# Reading the interface between a nanobody and RsfS

The target was the bacterial ribosomal silencing factor RsfS: MTEDVARGDHTLAVSRMLAQRAAELLLEKKCEDVKILDVHGLTSATSFFVIATADSERKAEAAYEHVVEELKHEDERPLHVEGGESLHWVLIDYFDVVVHVFMPDERRFYDLESLWADAPVTEVEPPPDA

The starting binder was a nanobody (VHH): QVQLVESGGALVQPGGSLRLSCAASGFDLSDYRVRWYRQAPGKEREWVAGIDKDGRYISYEDSVEGRFTISRDDARNTVYLQMNSLKPEDTAVYYCAAALFIIERGFIEYWGQGTQVTVSS

Here is the predicted structure of the unmutated complex.
């Protein structure tokens, strides 16, 4: 257990690294089309969105639980998790990073990428090995 | 009705200090995360600092870390930005914004109108 209260060393650079780490963890669970949207100048809700597709409820659950568990080992705990019961859209709130795991229909319908079309996008690819 | 109002902006000498306030009216700020932004003439708005609803997570832009402190007083429905060791580069209009996440859709967001901070060169 940590007292993760109010640390003044959470910078934009640290948040970008957290977003990258979350994206990599989603790829480990075979999520598809993983992207990082840099929204820090566009909205007050967060600094980065991490968006990924899971093509089944089982994959969505495995992916979001993996992110939460592995980041916990790195001393990062979410403020809030939504959608863990339905698994069609799971939101994991790390304050400066918000992770979205969508099933395909929900990703297309809500279309956060078009809503934030002005945001710089990083497409995160799995490592090239097998 | 529902609004955020920044106050405390002033003209100060380099090295000086100011405390900005971001007061909410018409809604309860205690459920909202709050971020400060600033915009200098001819430049894009940049994020400065953020605080979660419980005050447990705080973050700062690199150039202000160690000089600025964000805090909240939910009893007064207000968030503060204490700015120390001010530099001419800190001259800008400072804005606060409040956001509340709503399940399955994202968030509600309110912005203030801004307060001018000028650090004499």
């Amino acid at each position: 257990m940590t007292e993760d209260v109010a640390r003044g060393d959470h910078t934009l650079a640290v948040s970008r690294m957290l977003a990258q780490r979350a994206a990599e963890l989603l790829l480990e669970k075979k999520c598809e089309d993983v992207k990082i949207l840099d929204v820090h100048g566009l909205t007050s809700a967060t600094s980065f969105f991490v968006i990924a597709t899971a093509d089944s409820e089982r994959k969505a659950e495995a992916a979001y639980e993996h992110v939460v568990e592995e980041l916990k080992h790195e001393d990062e705990r979410p403020l809030h998790v939504e959608g863990g019961e339905s698994l069609h859209w799971v939101l994991i709130d790390y304050f400066d990073v918000v992770v979205h795991v969508f099933m395909p229909d929900e990703r297309r319908f809500y279309d956060l990428e078009s809503l934030w079309a002005d945001a710089p996008v990083t497409e995160v690819e799995p490592p090239p090995d097998a | 009705q529902v609004q955020l109002v920044e106050s405390g902006g002033a003209l100060v000498q380099p090295g000086g200090s100011l405390r900005l306030s971001c007061a909410a009216s018409g809604f309860d700020l205690s459920d909202y995360r709050v971020r400060w932004y600033r915009q200098a003439p001819g430049k894009e708005r940049e994020w400065v600092a953020g605080i979660d609803k419980d005050g447990r997570y705080i973050s700062y832009e690199d150039s202000v870390e160690g000089r600025f402190t964000i805090s909240r007083d939910d009893a007064r429905n207000t968030v503060y930005l204490q700015m120390n060791s001010l530099k001419p580069e800190d001259t800008a209009v400072y804005y606060c914004a409040a956001a509340l996440f709503i399940i399955e859709r994202g968030f509600i967001e309110y912005w203030g109108q801004g307060t001018q901070v000028t650090v004499s060169s």

Every structure and outcome described here came from computational prediction, not measurement. Residues are numbered sequentially along each chain, without an antibody numbering scheme, and all mutations are in the nanobody.

The site on RsfS combined a loop with exposed hydrogen-bonding groups (Thr43 to Ser47), an acidic pair (Asp93 and Asp96), and hydrophobic surfaces around Leu79, Phe95, Trp89 and Leu91. In the starting nanobody, CDR1 faced the loop and the acids, CDR2 lay over target Leu79, Phe95 and the N-terminal segment, and CDR3 reached from the loop to target Trp89.

## 1. p.Arg56Ser + p.Glu109Asp

The mutant p.Arg56Ser + p.Glu109Asp was predicted to be beneficial and became the current lead. In CDR2, Arg56 had only grazed RsfS, whereas Ser56 formed a main-chain hydrogen bond with target Ala6. In CDR3, the shorter Asp109 preserved the hydrogen bonds to target Thr43 and Ser44. A better-seated CDR2 may have helped, although nanobody Ser59 lost its bond to target Asp96, and nanobody Asp52 now lay near the like-charged target Asp93.

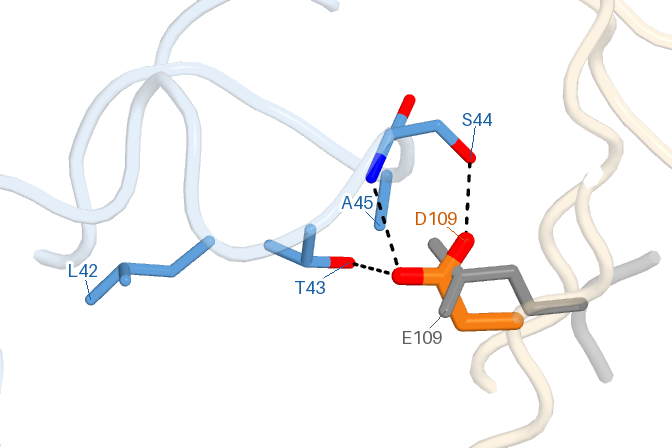
The p.Glu109Asp site, with the old side chain in gray, the new one in orange, and target Leu42 to Ala45 in blue. Only one of the repeated predictions is pictured each time, with dashes for its possible hydrogen bonds; a bond that most other predictions lack is treated as absent in the text.

## 2. p.Arg33Val + p.Glu104Val

Combining p.Arg33Val + p.Glu104Val gave a large predicted loss, and the nanobody could not be placed reliably. Its Arg33, in CDR1, had formed a salt bridge with target Asp93 and hydrogen bonds to the backbone of target Ala45 and Phe95. A valine side chain can do neither. Because Glu104 in CDR3 had been peripheral, the missing arginine was the likelier cause.

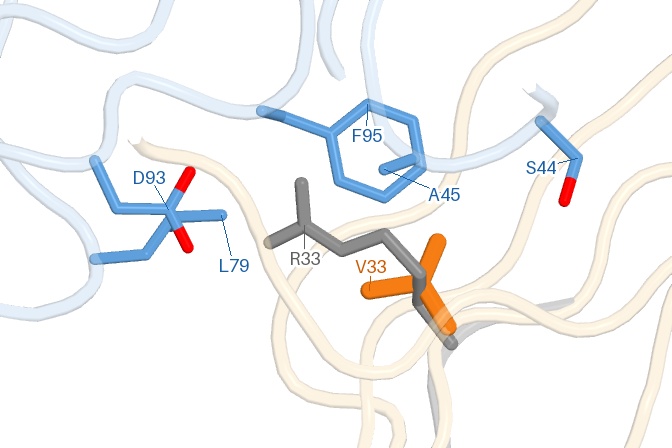
The p.Arg33Val mutation overlaid on the lead's pose, beside target Ala45, Asp93 and Phe95.

## 3. p.Arg35Ile + p.Ile103Thr

The pair p.Arg35Ile + p.Ile103Thr was predicted to be strongly deleterious, leaving no dependable model of the complex. Arg35 in CDR1 had paired with target Asp96 and bonded to the backbone of target Ser44 and Phe95. Ile103 in CDR3 had rested against target Glu82, Trp89 and Leu91. The mutant thus put a hydrocarbon in a charged site and a hydroxyl in a largely hydrophobic one, and either could have hurt.

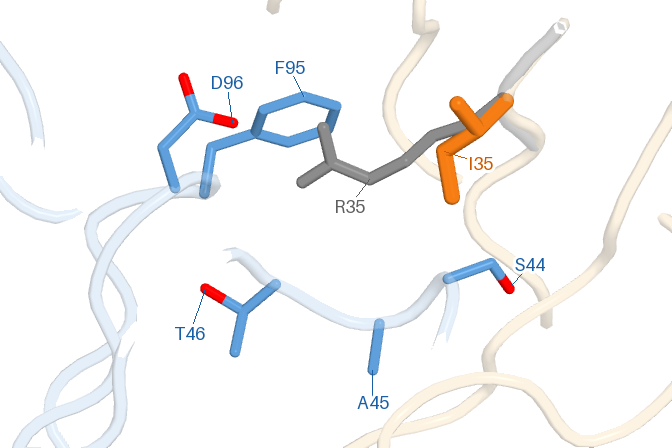
The p.Arg35Ile mutation overlaid on the lead's pose, near target Ser44, Phe95 and Asp96.

## 4. p.Tyr57Trp + p.Asp109Thr

A large predicted loss followed p.Tyr57Trp + p.Asp109Thr. Tyr57 in CDR2 had covered target Leu79 and Phe95 and hydrogen-bonded to target His10. Tryptophan may have been too bulky there, while threonine at 109 removed the carboxylate facing target Thr43 and Ser44. Without a trustworthy binding arrangement, neither idea could be checked.

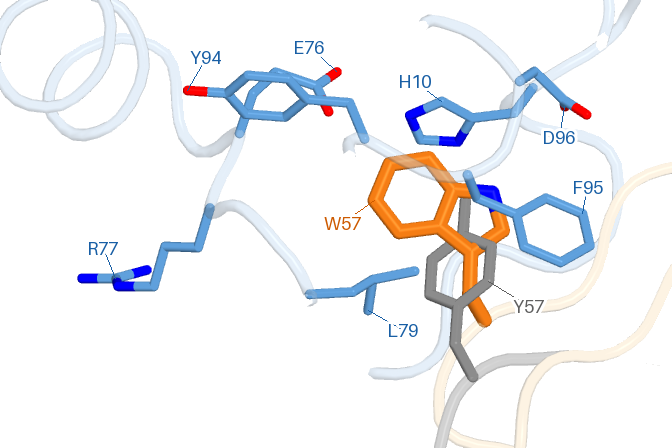
The p.Tyr57Trp site, with target His10, Leu79 and Phe95.

## 5. p.Ile58Thr + p.Ile102Ser

With p.Ile58Thr + p.Ile102Ser came a predicted gain, and both mutations were carried forward. Ile58 in CDR2 had touched target Val5 and made main-chain bonds with target Ala6 and Gly8. Thr58 only skimmed that segment, and nanobody Ser56 lost its bond there too. Position 102 in CDR3 was marginal before and after. The contacts did not explain the gain, but suggested that a close hold on the target's N-terminus was dispensable.

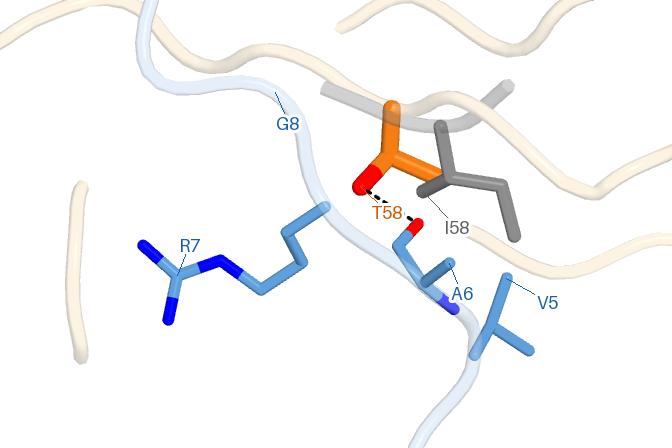
The p.Ile58Thr site, alongside target Val5 to Gly8.

## 6. p.Gly50Leu + p.Ile103Val

The mutant p.Gly50Leu + p.Ile103Val was predicted to be highly deleterious. Leu50 in CDR2 found no stable partner, and the smaller Val103 no longer reached target Leu91. Nanobody Arg35 also lost its hold on target Phe95, which Gly50 had lightly brushed. Replacing glycine with a bulky residue may have disturbed that neighborhood, though the thinner CDR3 contact could also have contributed.

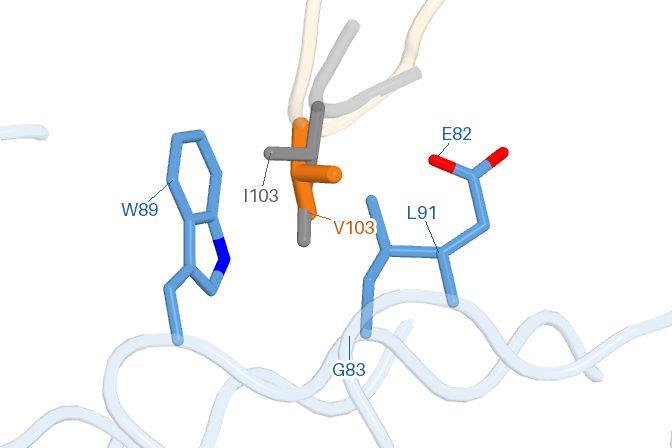
The p.Ile103Val site, facing target Glu82, Trp89 and Leu91.

## 7. p.Arg35Asn + p.Tyr57Ile

For p.Arg35Asn + p.Tyr57Ile, the predicted loss was large. Asn35 still bonded to the backbone of target Ser44 but, being short and neutral, gave up the salt bridge to target Asp96 and the bonds to target Ala45 and Phe95. Ile57 kept contact with target Leu79 and Phe95 while losing the bond to target His10. Polarity alone seemed a poor substitute for arginine's charge and reach.

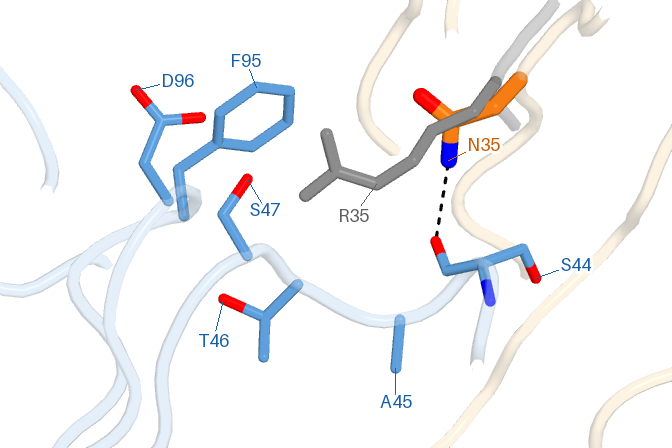
The p.Arg35Asn site, with target Ser44, Ala45, Phe95 and Asp96.

## 8. p.Ile103Arg + p.Asp109Glu

The combination p.Ile103Arg + p.Asp109Glu was predicted to be neutral, so the current lead stayed. Arg103 retained isoleucine's contacts, as its long aliphatic stem allows, and added a bond to the backbone of target Trp89. Glu109 engaged target Thr43 and Ser44 much as aspartate had. Unless opposing effects cancelled, both substitutions were tolerated, and the extra hydrogen bond brought no evident advantage.

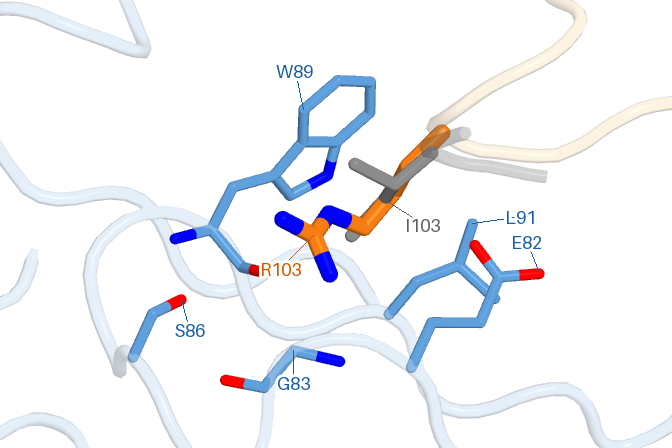
The p.Ile103Arg site, among target Glu82, Gly83, Trp89 and Leu91.

## 9. p.Ser56Tyr + p.Ala97Glu

Introducing p.Ser56Tyr + p.Ala97Glu produced a large predicted loss, with no reliable placement on RsfS. Ser56 had lacked a steady partner, and Ala97, at the base of CDR3, had scarcely met target Ser44, so lost contacts offered little explanation. Both replacements were larger, and glutamate may have put an unpaired charge in a confined space.

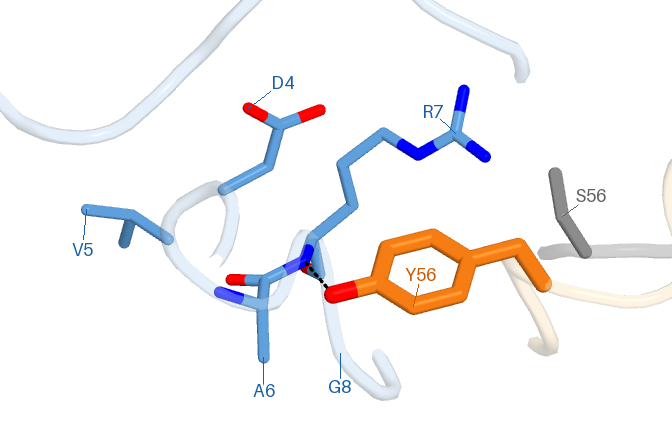
The p.Ser56Tyr site, next to target Asp4 to Gly8.

## 10. p.Arg35Gln + p.Thr58Gln

The pair p.Arg35Gln + p.Thr58Gln was predicted to be strongly deleterious, and its binding geometry was uncertain. Glutamine can donate hydrogen bonds but cannot reproduce the salt bridge from nanobody Arg35 to target Asp96. Since Thr58 had made only glancing contact, suspicion again fell mainly on position 35.

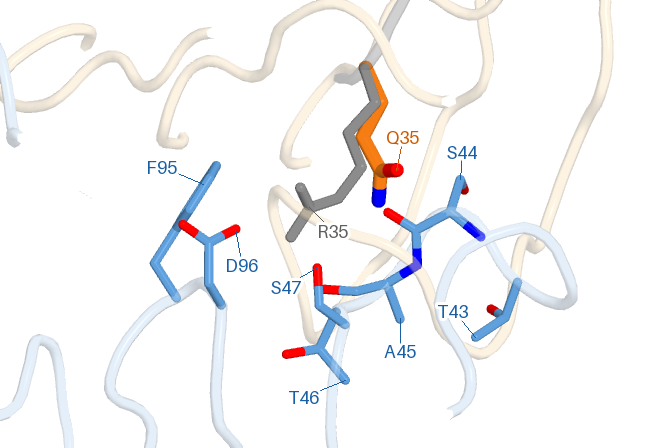
The p.Arg35Gln mutation overlaid on the lead's pose, with target Ser44, Phe95 and Asp96.

## 11. p.Ser59Arg + p.Ala99His

A large predicted loss accompanied p.Ser59Arg + p.Ala99His. Locally, both looked attractive: Arg59 in CDR2 formed a salt bridge with target Asp96, and His99 in CDR3 bonded to the backbone of target Ser44 and Ala45. However, nanobody Arg33 lost its packing against target Ala45 and its bond to target Phe95, while nanobody Arg35 lost packing against target Ser44. The larger newcomers probably competed with the existing arginines for the same surface.

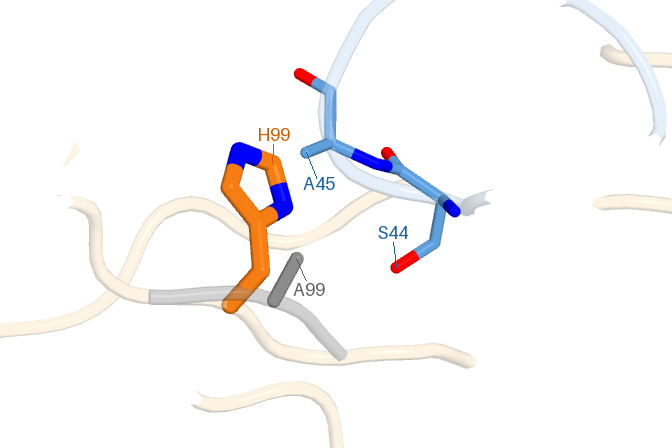
The p.Ala99His site, against target Ser44 and Ala45.

## 12. p.Arg33Ala + p.Asp109Thr

The mutant p.Arg33Ala + p.Asp109Thr was predicted to be severely deleterious and yielded no credible complex. Alanine removed the charge that had met target Asp93, and threonine removed the acid that had held target Thr43 and Ser44. With both polar attachments altered together, the damage could not be apportioned.

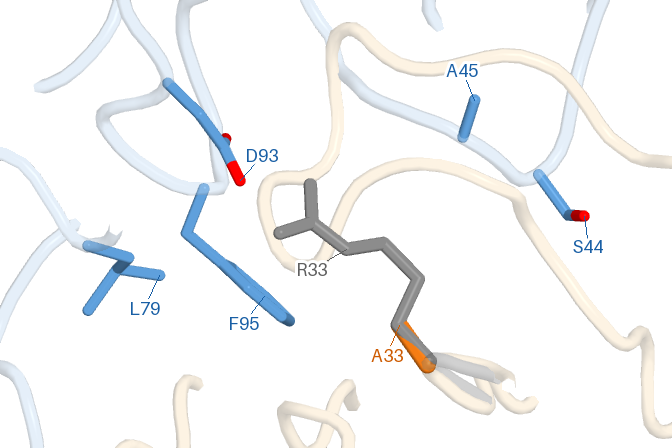
The p.Arg33Ala mutation overlaid on the lead's pose, near target Ala45, Asp93 and Phe95.

## 13. p.Arg35Leu + p.Thr58Asp

Pairing p.Arg35Leu + p.Thr58Asp led to a large predicted loss and an unresolved binding mode. Leucine offered neither a charge for target Asp96 nor side-chain donors for the nearby target backbone. An effect of nanobody Asp58 could not be excluded, but hydrophobic and neutral polar replacements of Arg35 had now fared equally badly, whatever the accompanying mutation.

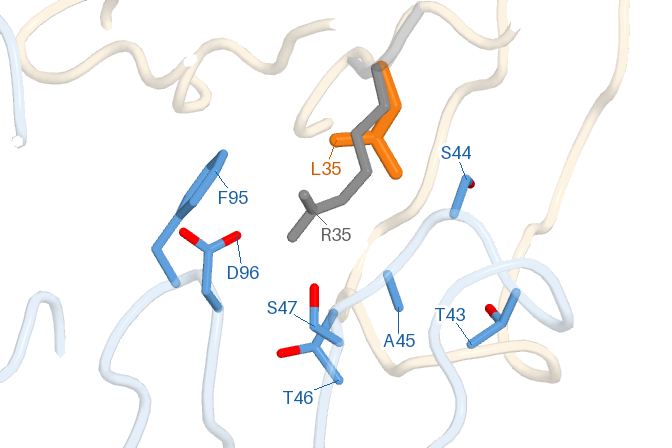
The p.Arg35Leu mutation overlaid on the lead's pose, beside target Ser44, Phe95 and Asp96.

## 14. p.Ser59Arg + p.Ala99Gln

The combination p.Ser59Arg + p.Ala99Gln was predicted to be highly deleterious, with no well-defined orientation on RsfS. Ala99 had fitted against target Ser44 and Ala45, and Ser59 had sat at the fringe of target Phe95 and Asp96. Crowding was again plausible, but this mutant shared Arg59 with mutant 11, so that residue alone might account for both results.

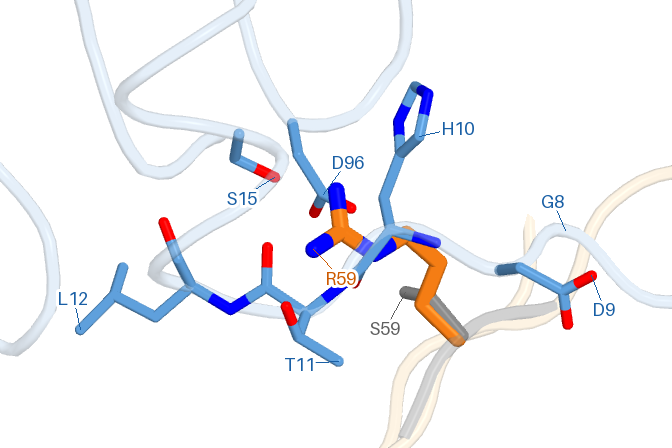
The p.Ser59Arg mutation overlaid on the lead's pose, with target Gly8 to Leu12 and Asp96.

## 15. p.Thr58Lys + p.Asp109Val

The predicted loss from p.Thr58Lys + p.Asp109Val was large. Neither new side chain held a stable contact, the nanobody shifted, and its Arg35 lost hydrogen bonds to the backbone of target Ser44, Ala45 and Phe95. Valine's side chain cannot accept bonds from target Thr43 and Ser44, suggesting that the acid at 109 had helped keep the wider interface aligned.

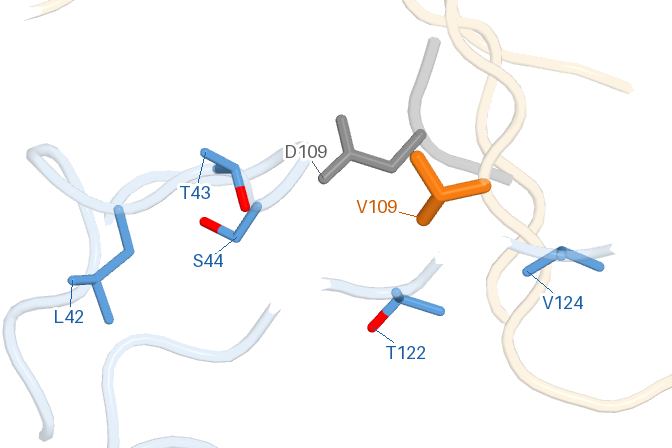
The p.Asp109Val site, with target Leu42, Thr43 and Ser44.

## 16. p.Asp52Phe + p.Asp109Glu

The mutant p.Asp52Phe + p.Asp109Glu was predicted to be beneficial and took over as the current lead. Asp52 in CDR2 had placed a negative charge against hydrophobic target Leu79 and Phe95, close to target Asp93. Phenylalanine met the same hydrophobic pair without that repulsion. Glu109 preserved the bonds to target Thr43 and Ser44 and had appeared in neutral mutant 8, making Phe52 the likelier source of the gain, though it was not tested alone.

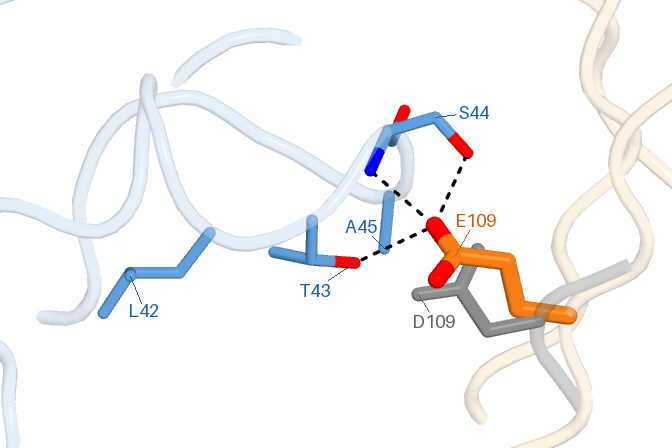
The p.Asp109Glu site, beside target Leu42 to Ala45.

## 17. p.Tyr57Met + p.Ile103Met

With p.Tyr57Met + p.Ile103Met came a predicted loss, and the current lead was retained. Both methionines kept the old contacts and spread further, Met57 to target Asp9 and His10, and Met103 to target Gly83 and Val90. The nanobody shifted, gaining hydrogen bonds to the target's Thr43 to Ser47 loop, but its Phe101 left target Leu91 and its Trp111 left target Ser44. Flexible side chains may have fitted less precisely despite their wider reach.

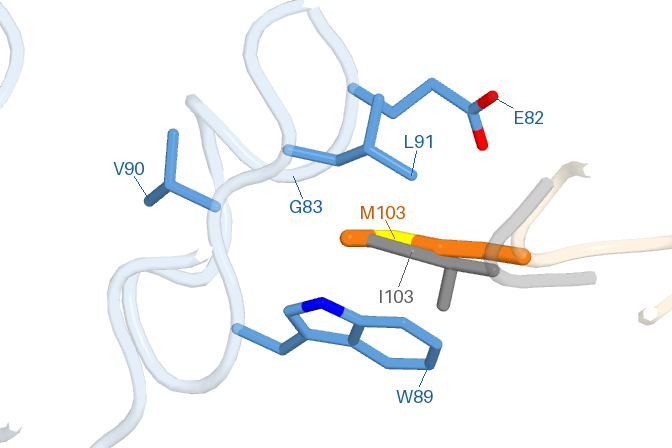
The p.Ile103Met site, among target Glu82, Gly83 and Trp89 to Leu91.

## The best design and what RsfS wants from a binder

Mutant 16 was the best overall, with a large predicted gain over the start and a confidently modelled interface. It carried p.Asp52Phe + p.Arg56Ser + p.Ile58Thr + p.Ile102Ser, with position 109 back at glutamate.

Its sequence was: QVQLVESGGALVQPGGSLRLSCAASGFDLSDYRVRWYRQAPGKEREWVAGIFKDGSYTSYEDSVEGRFTISRDDARNTVYLQMNSLKPEDTAVYYCAAALFSIERGFIEYWGQGTQVTVSS

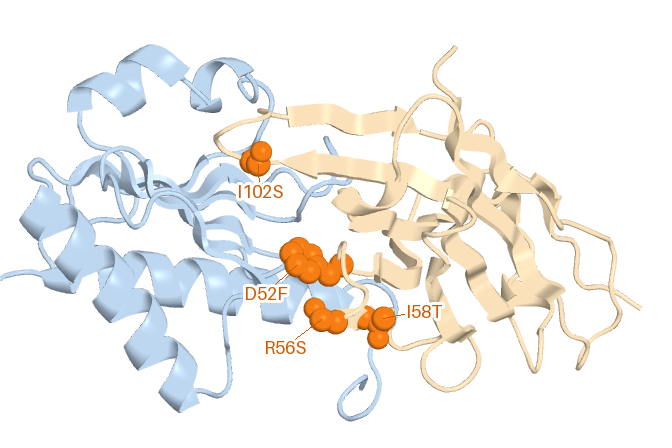
The final complex, with RsfS in pale blue, the nanobody in pale orange, and side chains that differ from the start as orange spheres.

Because mutations came in pairs, preferences at single positions remain inferences. Above all, the predictions favored arginines at nanobody positions 33 and 35, paired with target Asp93 and Asp96, and an acid of either length at 109, bonded to target Thr43 and Ser44.

Around that polar core, they favored hydrophobic cover: nanobody Phe52 and Tyr57 over target Leu79 and Phe95, and a side chain at 103, such as isoleucine, that reached target Trp89 and Leu91. Nanobody Phe101 and Phe107 added packing but were never varied. Small polar residues suited the peripheral positions 56, 58 and 102.

The predictions argued against neutralizing positions 33, 35 or 109, leaving an acid at 52, or adding bulk at 50, 59, 97 and 99. New contacts were no bargain when they displaced those already carrying the interface.